# Substitutions in a minibinder against a Frankiaceae 2-phosphoglycerate kinase

A histidine near the start of a helix was the most distinctive residue of this site on the target, 2-phosphoglycerate kinase from Frankiaceae. Its ring, able both to form hydrogen bonds and to rest against nonpolar groups, lay between the first and third helices of an 81-residue minibinder. All complexes described here were modeled, and the outcomes are predictions drawn from them, not measurements.

Target sequence: MATPETTIHIVYGIPCVGKSTGAVAFAHHRAIRTVVQTDYLREVQRAYVDLERVPVLAKVTHTAWELYGSPTQHNIVTGFADHAAAIAPAIGQVVRKLVLDGFDAVVEGAHFHSPIIAALRDENRTAHIRATLLIVRTAEELRKRVAQKGRDRADGNPLKEWQDNIPFMLTIQDYLIADARGKDIEVSTADEWRRSWNPTDVPSST

Starting binder sequence: MLEFIIKFHEINFNAAYTIRLDKGGEPESYRIVKRLQREAKQLKANLEAYPVGPEEEENKAAALADIDRLLRIMQRFLDSH

Predicted complex (target, then binder):
Amino acid sequence: MATPETTIHIVYGIPCVGKSTGAVAFAHHRAIRTVVQTDYLREVQRAYVDLERVPVLAKVTHTAWELYGSPTQHNIVTGFADHAAAIAPAIGQVVRKLVLDGFDAVVEGAHFHSPIIAALRDENRTAHIRATLLIVRTAEELRKRVAQKGRDRADGNPLKEWQDNIPFMLTIQDYLIADARGKDIEVSTADEWRRSWNPTDVPSST
Amino acid sequence: MLEFIIKFHEINFNAAYTIRLDKGGEPESYRIVKRLQREAKQLKANLEAYPVGPEEEENKAAALADIDRLLRIMQRFLDSH
Repeated sequence: MATPETTIHIVYGIPCVGKSTGAVAFAHHRAIRTVVQTDYLREVQRAYVDLERVPVLAKVTHTAWELYGSPTQHNIVTGFADHAAAIAPAIGQVVRKLVLDGFDAVVEGAHFHSPIIAALRDENRTAHIRATLLIVRTAEELRKRVAQKGRDRADGNPLKEWQDNIPFMLTIQDYLIADARGKDIEVSTADEWRRSWNPTDVPSST
Repeated sequence: MLEFIIKFHEINFNAAYTIRLDKGGEPESYRIVKRLQREAKQLKANLEAYPVGPEEEENKAAALADIDRLLRIMQRFLDSH
């Protein structure tokens, strides 16, 4: 008798687009017990990697460009891509384990773009690797989401610092949208994505 | 410019991935990195010829410098193989 193939659902995008909330809701809807957050994989790596030797790992998604010079489009994307590439081996090990054990899972985080997704598909040919890029359609929506995130953190002046980074986050998103074309990656807002697998739910605020 | 940046990161990731997984002197790794080197040289030539306005000159220069860095990384690998 044929054994069902494992499905790994990758949910990715810039910070504050609703990845975590959407991933949890999706996992619940599909009775998927495993949700992996790549932010935590990064934290494990930071405990073992010499950050002087891999300084991009000490940065976050939207500030890694600082290692390369001025915030040109290329430097912003390169900082993002190098940061994601530093985390990609950990992502690969976790995905491989889930596939070998036969567990469906949701893997969510900012640390993806098409080359990483392609490598995961190539390494795990017995599984379905489904990828969804979540976006915001307006800068105002991102500003609102960043403001909410800033109020939820116990940092010094977190709101202003996060608001100043919005152009870099949108630059990364522009790259991710174009990068996803023709790569078997679904692109949608968090709300559109939710409606695609739960059409009776129409929450604009949830 | 965005198309050049996308292609650069496809090459850059695949080169780094191949170099990391090489177990020492494997002919397939050499062949893959040599192909990626050709693609990066072509990307560099295409970007050099691509006209940009003054507002994008810094972006183009950054991209060209990064392609040169990638070419050096790949050449070191090929030389050691």

Binder residues Ile5, Phe8, Asn59, Ala62, Ala63 and Asp66 surrounded that histidine, His74. The binder's first helix also ran from target Tyr175 to a patch around target Pro115. Each variant was made from, and compared with, the best design up to that point, called the parent sequence.

## E26N

The substitution E26N lowered predicted affinity sharply and was discarded. Binder Glu26 lay in a loop with no lasting target contact, yet the variant could not be placed reliably on the target. The contacts do not explain this.

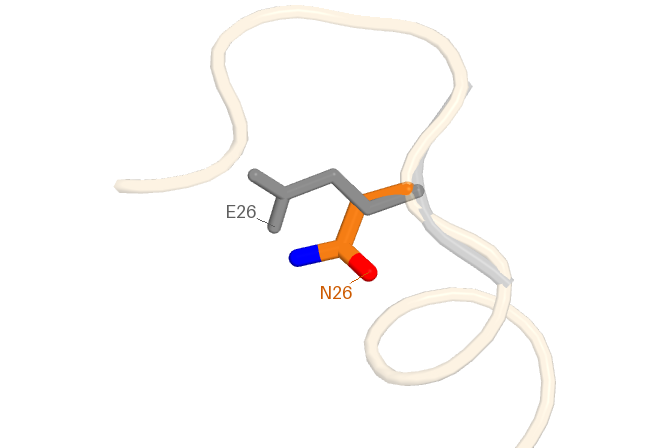
E26N overlaid on the parent's pose, with the old side chain gray and the new one orange; target residues, blue in close-ups, are too distant to appear. In every panel, a dashed line is a polar contact in that particular model; the description keeps to bonds found in a majority of the models.

## A65R

With A65R, predicted affinity fell steeply, and the parent sequence was retained. Ala65, in the binder's third helix, had made no persistent target contact. The arginine variant's binding mode was uncertain, leaving the cause unknown.

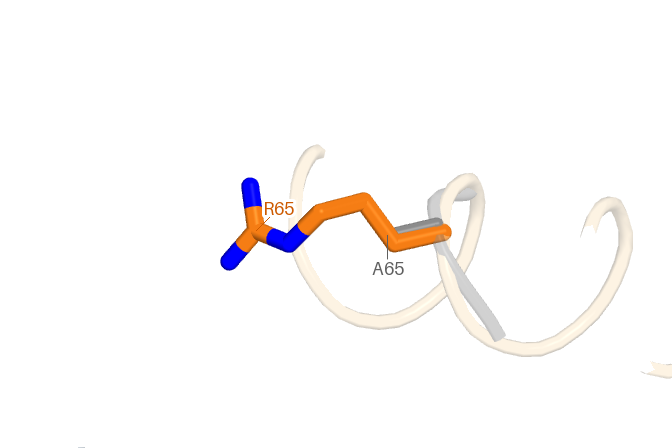
A65R overlaid on the parent's pose, with no target residue near enough to draw.

## I6V, F13Y and S29H

The variant carrying I6V, F13Y and S29H ranked higher and became the parent sequence. In the first helix, Val6 preserved isoleucine's contacts with target Tyr175, Ala178 and Asp179. Tyr13 stayed against target Pro115 and Ile116 while exchanging Ala119 for Ala85. Position 29, in the second helix, remained outside the interface.

Binder His9 also gained contact with target Tyr175. Binder Glu10 lost both its salt bridge to target Lys183 and its unfavorable proximity to Asp179, and binder Asp66 lost a hydrogen bond to target Thr78. The first helix may have settled better, but no single substitution can be credited.

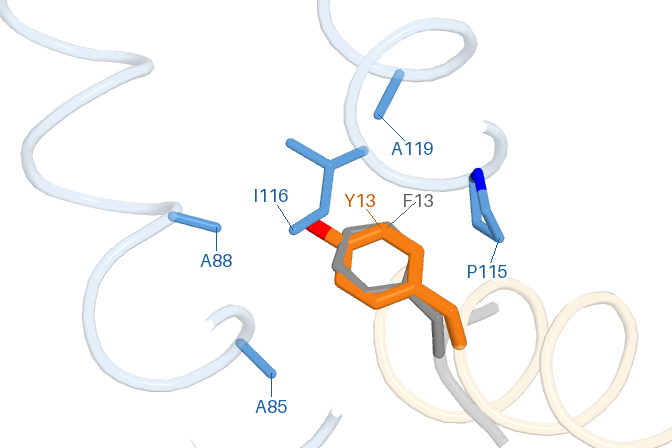
F13Y with target Ala85, Ala88, Pro115, Ile116 and Ala119.

## R20I, E58I and D66E

Together, R20I, E58I and D66E greatly decreased predicted affinity and were dropped. In the parent, Arg20 grazed target Pro89, while Glu58 and Asp66 on the third helix hydrogen-bonded to target Ser70 and His74, respectively. Isoleucine cannot form such a side-chain bond, and glutamate reaches farther than aspartate. Either might have mattered, but the variant gave no dependable complex to inspect.

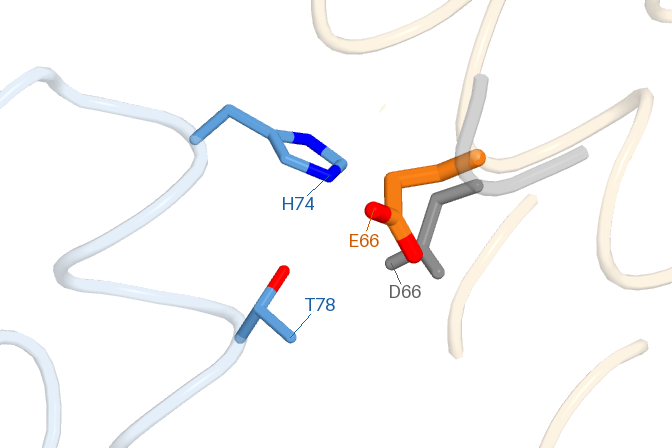
D66E with target His74 and Thr78.

## K7R, A16K and E26N

After K7R, A16K and E26N, predicted affinity rose, and all three entered the parent sequence. Neither the first-helix positions 7 and 16 nor loop position 26 contacted the target steadily, before or after. Binder Glu10 regained its salt bridge with target Lys183, suggesting an indirect benefit. E26N had been damaging alone, so its effect apparently depended on the surrounding sequence.

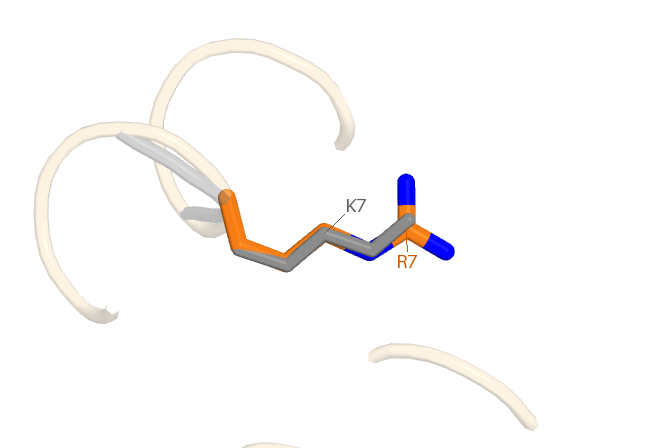
K7R, with no target residue within drawing range.

## L2Q, E10I and Y13W

Combining L2Q, E10I and Y13W gave much lower predicted affinity, so the parent sequence stood. Trp13 added contacts with target Ala88 and Ala119, but binder Tyr17 lost its hold on Ala119. Gln2 gave up leucine's contact with target Tyr175, and Ile10 could not pair with the charge of target Lys183. These losses plausibly outweighed anything the larger ring offered.

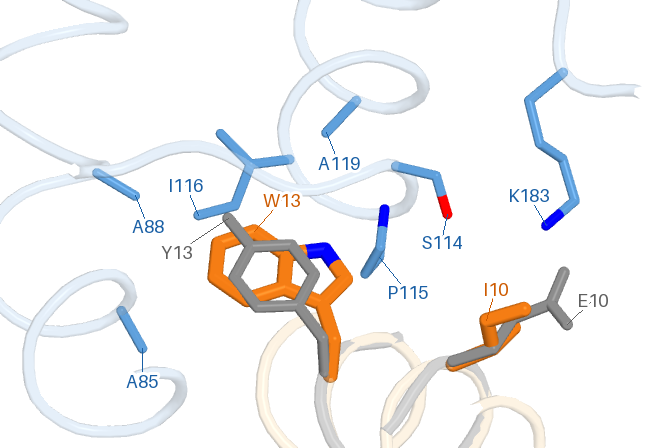
Y13W and E10I with target residues including Ala85, Pro115, Ala119 and Lys183.

## Y13I, R20L and D66Y

The Y13I, R20L and D66Y variant ranked far lower and was set aside. Ile13 traded target Ile116 for His113, Leu20 rested on target Pro89, and Tyr66 touched target Tyr68, His74 and Thr78 without aspartate's hydrogen bond to His74. Binder Asn59 lost its bond to the backbone of target Gln73, perhaps because the bulky tyrosine shifted the third helix. A new salt bridge from binder Lys16 to target Asp82 did not compensate.

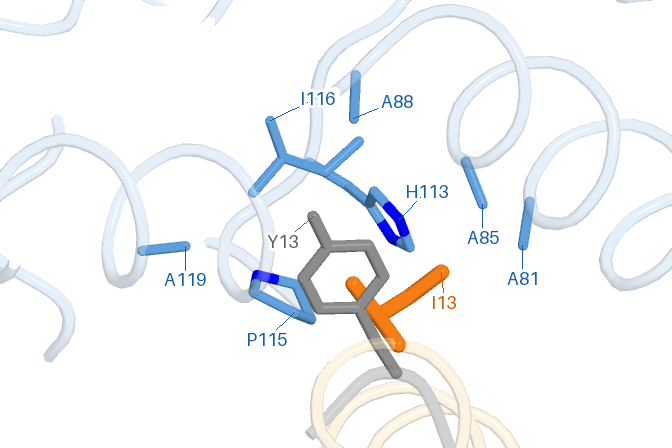
Y13I with target residues including Ala85, His113, Pro115 and Ile116.

## M1I, E10W and Y13H

When M1I, E10W and Y13H were introduced, predicted affinity fell markedly, and none was kept. The binder's first residue still only brushed target Gln73. Trp10 spread over target Ser114, Pro115, Ala118 and Lys183 at the cost of the salt bridge, and the smaller, more polar His13 no longer reached target Ala85. Broader contact at position 10 apparently could not offset these losses.

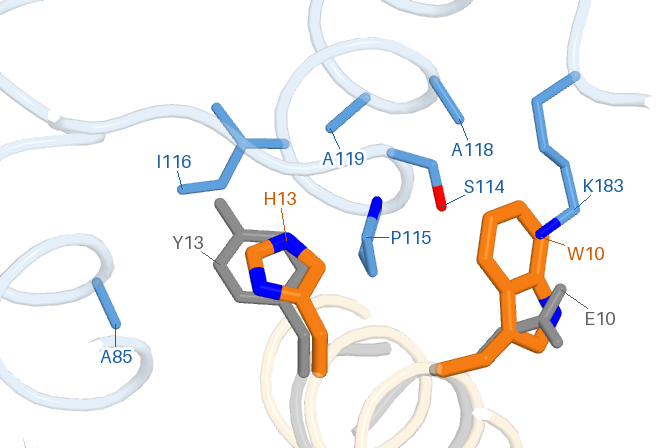
Y13H and E10W with target residues including Ala85, Pro115, Ala118 and Lys183.

## V6M, E10Y and N59Q

The substitutions V6M, E10Y and N59Q decreased predicted affinity and were not adopted. Met6 kept valine's partners, while Tyr10 lay against target Pro115 and Lys183 without a salt bridge. The longer Gln59 preserved the bonds to the backbone of target Gln73 and His74 but lost a further bond to Gln73. Binder Ile5, Phe8 and His9 lost contact with target Tyr175, His74 and Val77, respectively, suggesting a looser fit.

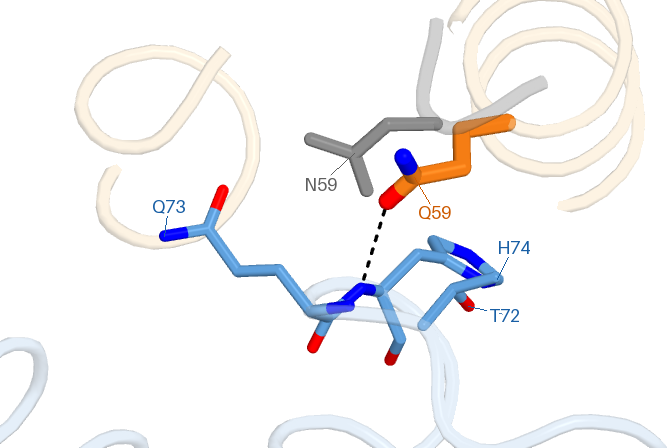
N59Q with target Thr72, Gln73 and His74.

## L2I, N12Y and A62R

With L2I, N12Y and A62R, the design ranked lower, leaving the parent sequence unchanged. Ile2 added contact with target Asp174, Tyr12 in the first helix gained a hydrogen bond to target Asp82, and Arg62 stayed against target His74. These contacts do not account for the decrease.

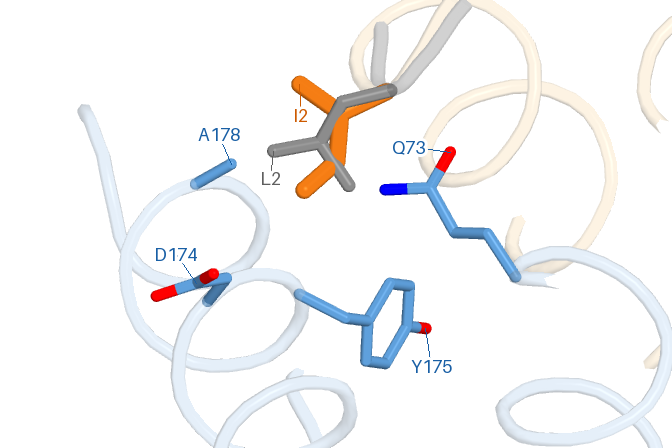
L2I with target Gln73, Asp174, Tyr175 and Ala178.

## M1F, V6R and R20H

For M1F, V6R and R20H, predicted affinity was far lower, and the variant was rejected. Arg6 lost target Ala178 and brought a positive charge near target Lys183, a likely source of repulsion. Phe1 only skimmed target Gln73, and His20 had no stable partner. Binder Ile5 also lost contact with target His74, and binder Asn59 lost a hydrogen bond to target Gln73.

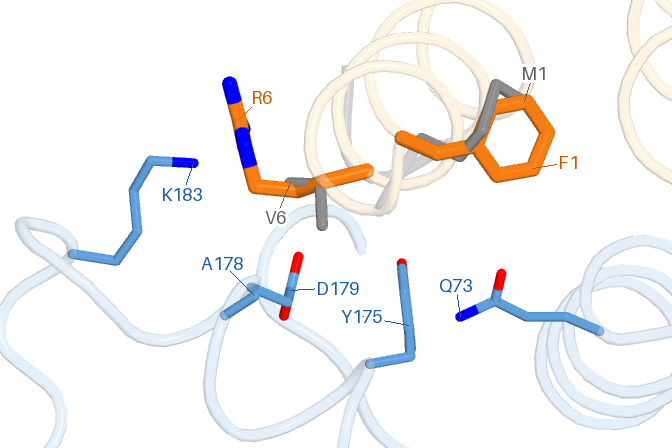
V6R and M1F with target Gln73, Tyr175, Ala178, Asp179 and Lys183.

## V6I, Y13F and D66S

The combination V6I, Y13F and D66S left predicted affinity about the same and did not replace the parent sequence. Ile6 matched valine's contacts, and Ser66 maintained the hydrogen bond to target His74. Phe13 picked up target Ala119 as binder Tyr17 lost it. The substitutions may each have been nearly neutral, or their effects may have canceled.

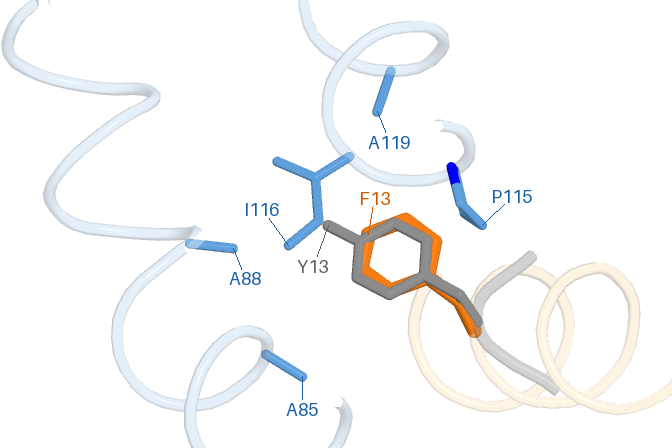
Y13F with target Ala85, Ala88, Pro115, Ile116 and Ala119.

## M1F, Y13H and A63K

The variant with M1F, Y13H and A63K ranked much lower and was abandoned. Its position on the target was unresolved. In the parent, Met1 was peripheral, Tyr13 covered a nonpolar patch, and Ala63 sat against target His74. Lysine may have crowded that ring, and His13 may have suited the patch poorly.

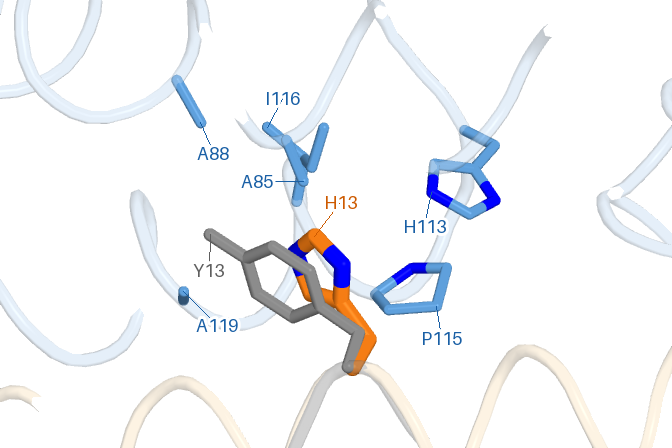
Y13H overlaid on the parent's pose, with target residues including Ala85, Pro115 and Ile116.

## D66S

On its own, D66S increased predicted affinity and was carried into the parent sequence. Like aspartate, Ser66 touched target His74 and hydrogen-bonded to it, so the contacts alone do not explain the gain. A small neutral hydroxyl may supply that bond without the cost of stripping water from a carboxylate. By inference, V6I and Y13F together had offset this benefit earlier.

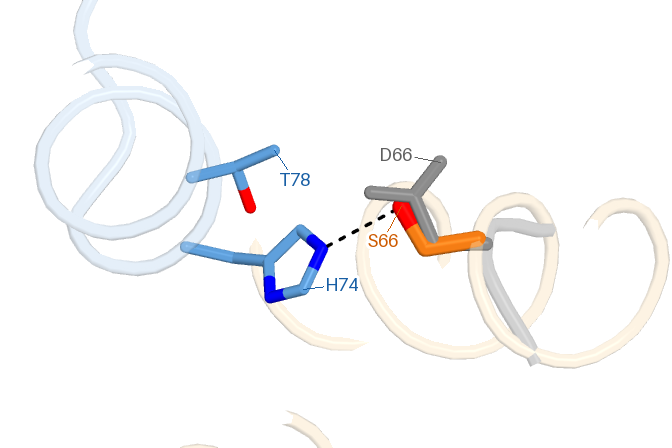
D66S with target His74 and Thr78.

## I5Y, Y17D and A63L

Introducing I5Y, Y17D and A63L caused a large fall in predicted affinity, and the parent sequence was kept. No reliable complex emerged. Binder Ile5 and Ala63 had both adjoined target His74, where larger side chains might not fit. Binder Tyr17 had hydrogen-bonded to target Glu123, which an aspartate could repel.

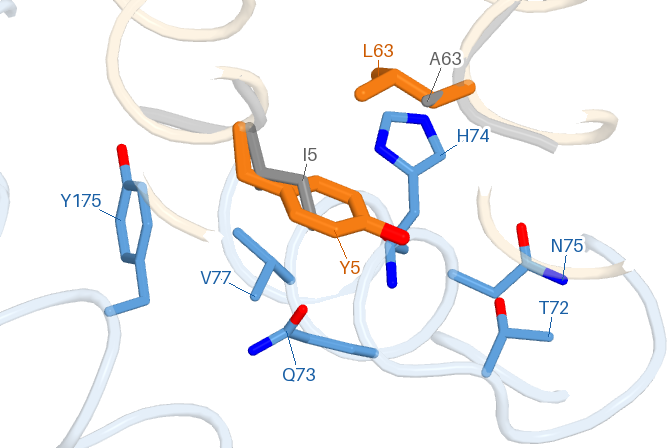
I5Y and A63L overlaid on the parent's pose, with target residues including Gln73, His74, Val77 and Tyr175.

## L2K

With L2K alone, predicted affinity was lower, so leucine stayed. At the start of the first helix, Leu2 had contacted target Asp174, Tyr175 and Ala178, whereas lysine retained only Ala178 and formed no salt bridge. Nonpolar contact seemed more useful here than a positive charge, despite the acidic neighbors.

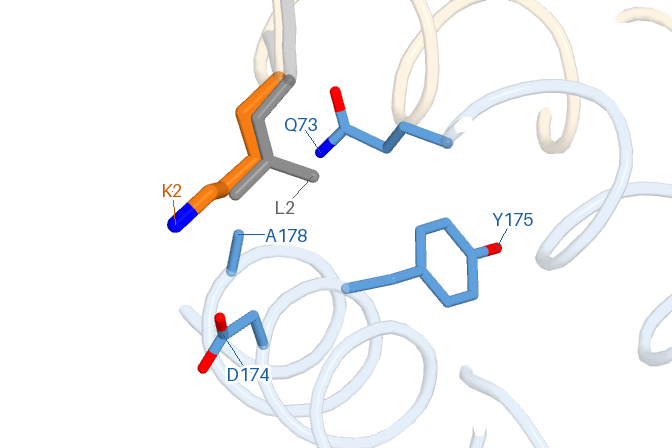
L2K with target Gln73, Asp174, Tyr175 and Ala178.

## V6A, E58I and A62M

The set V6A, E58I and A62M decreased predicted affinity greatly and was not retained. The shorter Ala6 no longer reached target Ala178, Ile58 lost the hydrogen bond to target Ser70, and Met62 extended to target Thr72. Binder Leu2, Ile5 and Asn59 lost contact with target Ala178, His74 and Thr72, respectively, suggesting that both binding helices were disturbed.

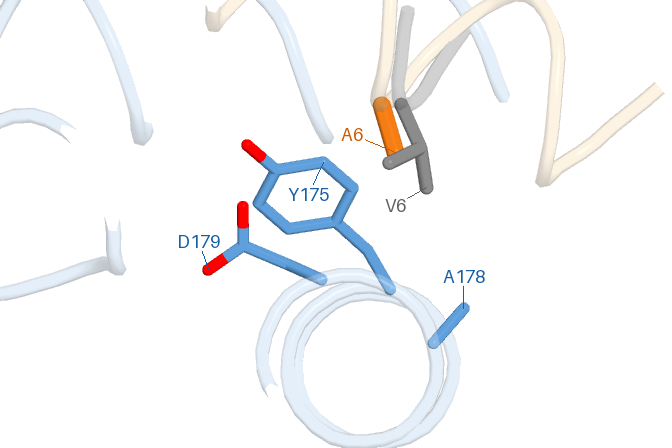
V6A with target Tyr175, Ala178 and Asp179.

## The resulting design

The best design was the parent sequence established by D66S. It carried I6V, K7R, F13Y, A16K, E26N, S29H and D66S, ranked far higher than the start, and had a confidently predicted interface.

Final binder sequence: MLEFIVRFHEINYNAKYTIRLDKGGNPEHYRIVKRLQREAKQLKANLEAYPVGPEEEENKAAALASIDRLLRIMQRFLDSH

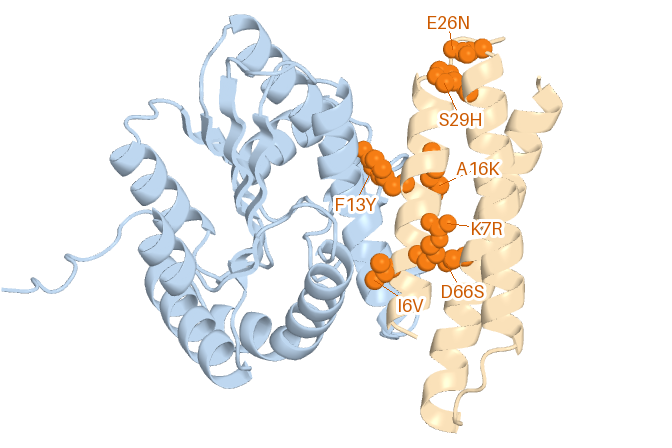
The final complex, with the target pale blue, the binder pale orange and side chains that differ from the start as orange spheres.

## What the predictions favor

Most substitutions were tested in groups, so these preferences are largely inferred. Around target His74, the predictions favor nonpolar Ile5 and Phe8, small Ala62 and Ala63, and a small, neutral hydrogen-bonding serine at binder position 66. Polar binder residues complete this region: His9 bonds to target Thr78, Glu58 to target Ser70, and Asn59 to the backbone of target Gln73 and His74.

Along the first helix, they favor aliphatic residues at positions 2 and 6 against target Tyr175 and Ala178, glutamate at 10 opposite target Lys183, tyrosine or perhaps phenylalanine at 13 over target Pro115 and Ile116, and tyrosine at 17 beside target Glu123. They argue against positive charge at binder positions 2 and 6, added bulk around target His74, and exchanging binder Glu10 or Glu58 for hydrophobic side chains.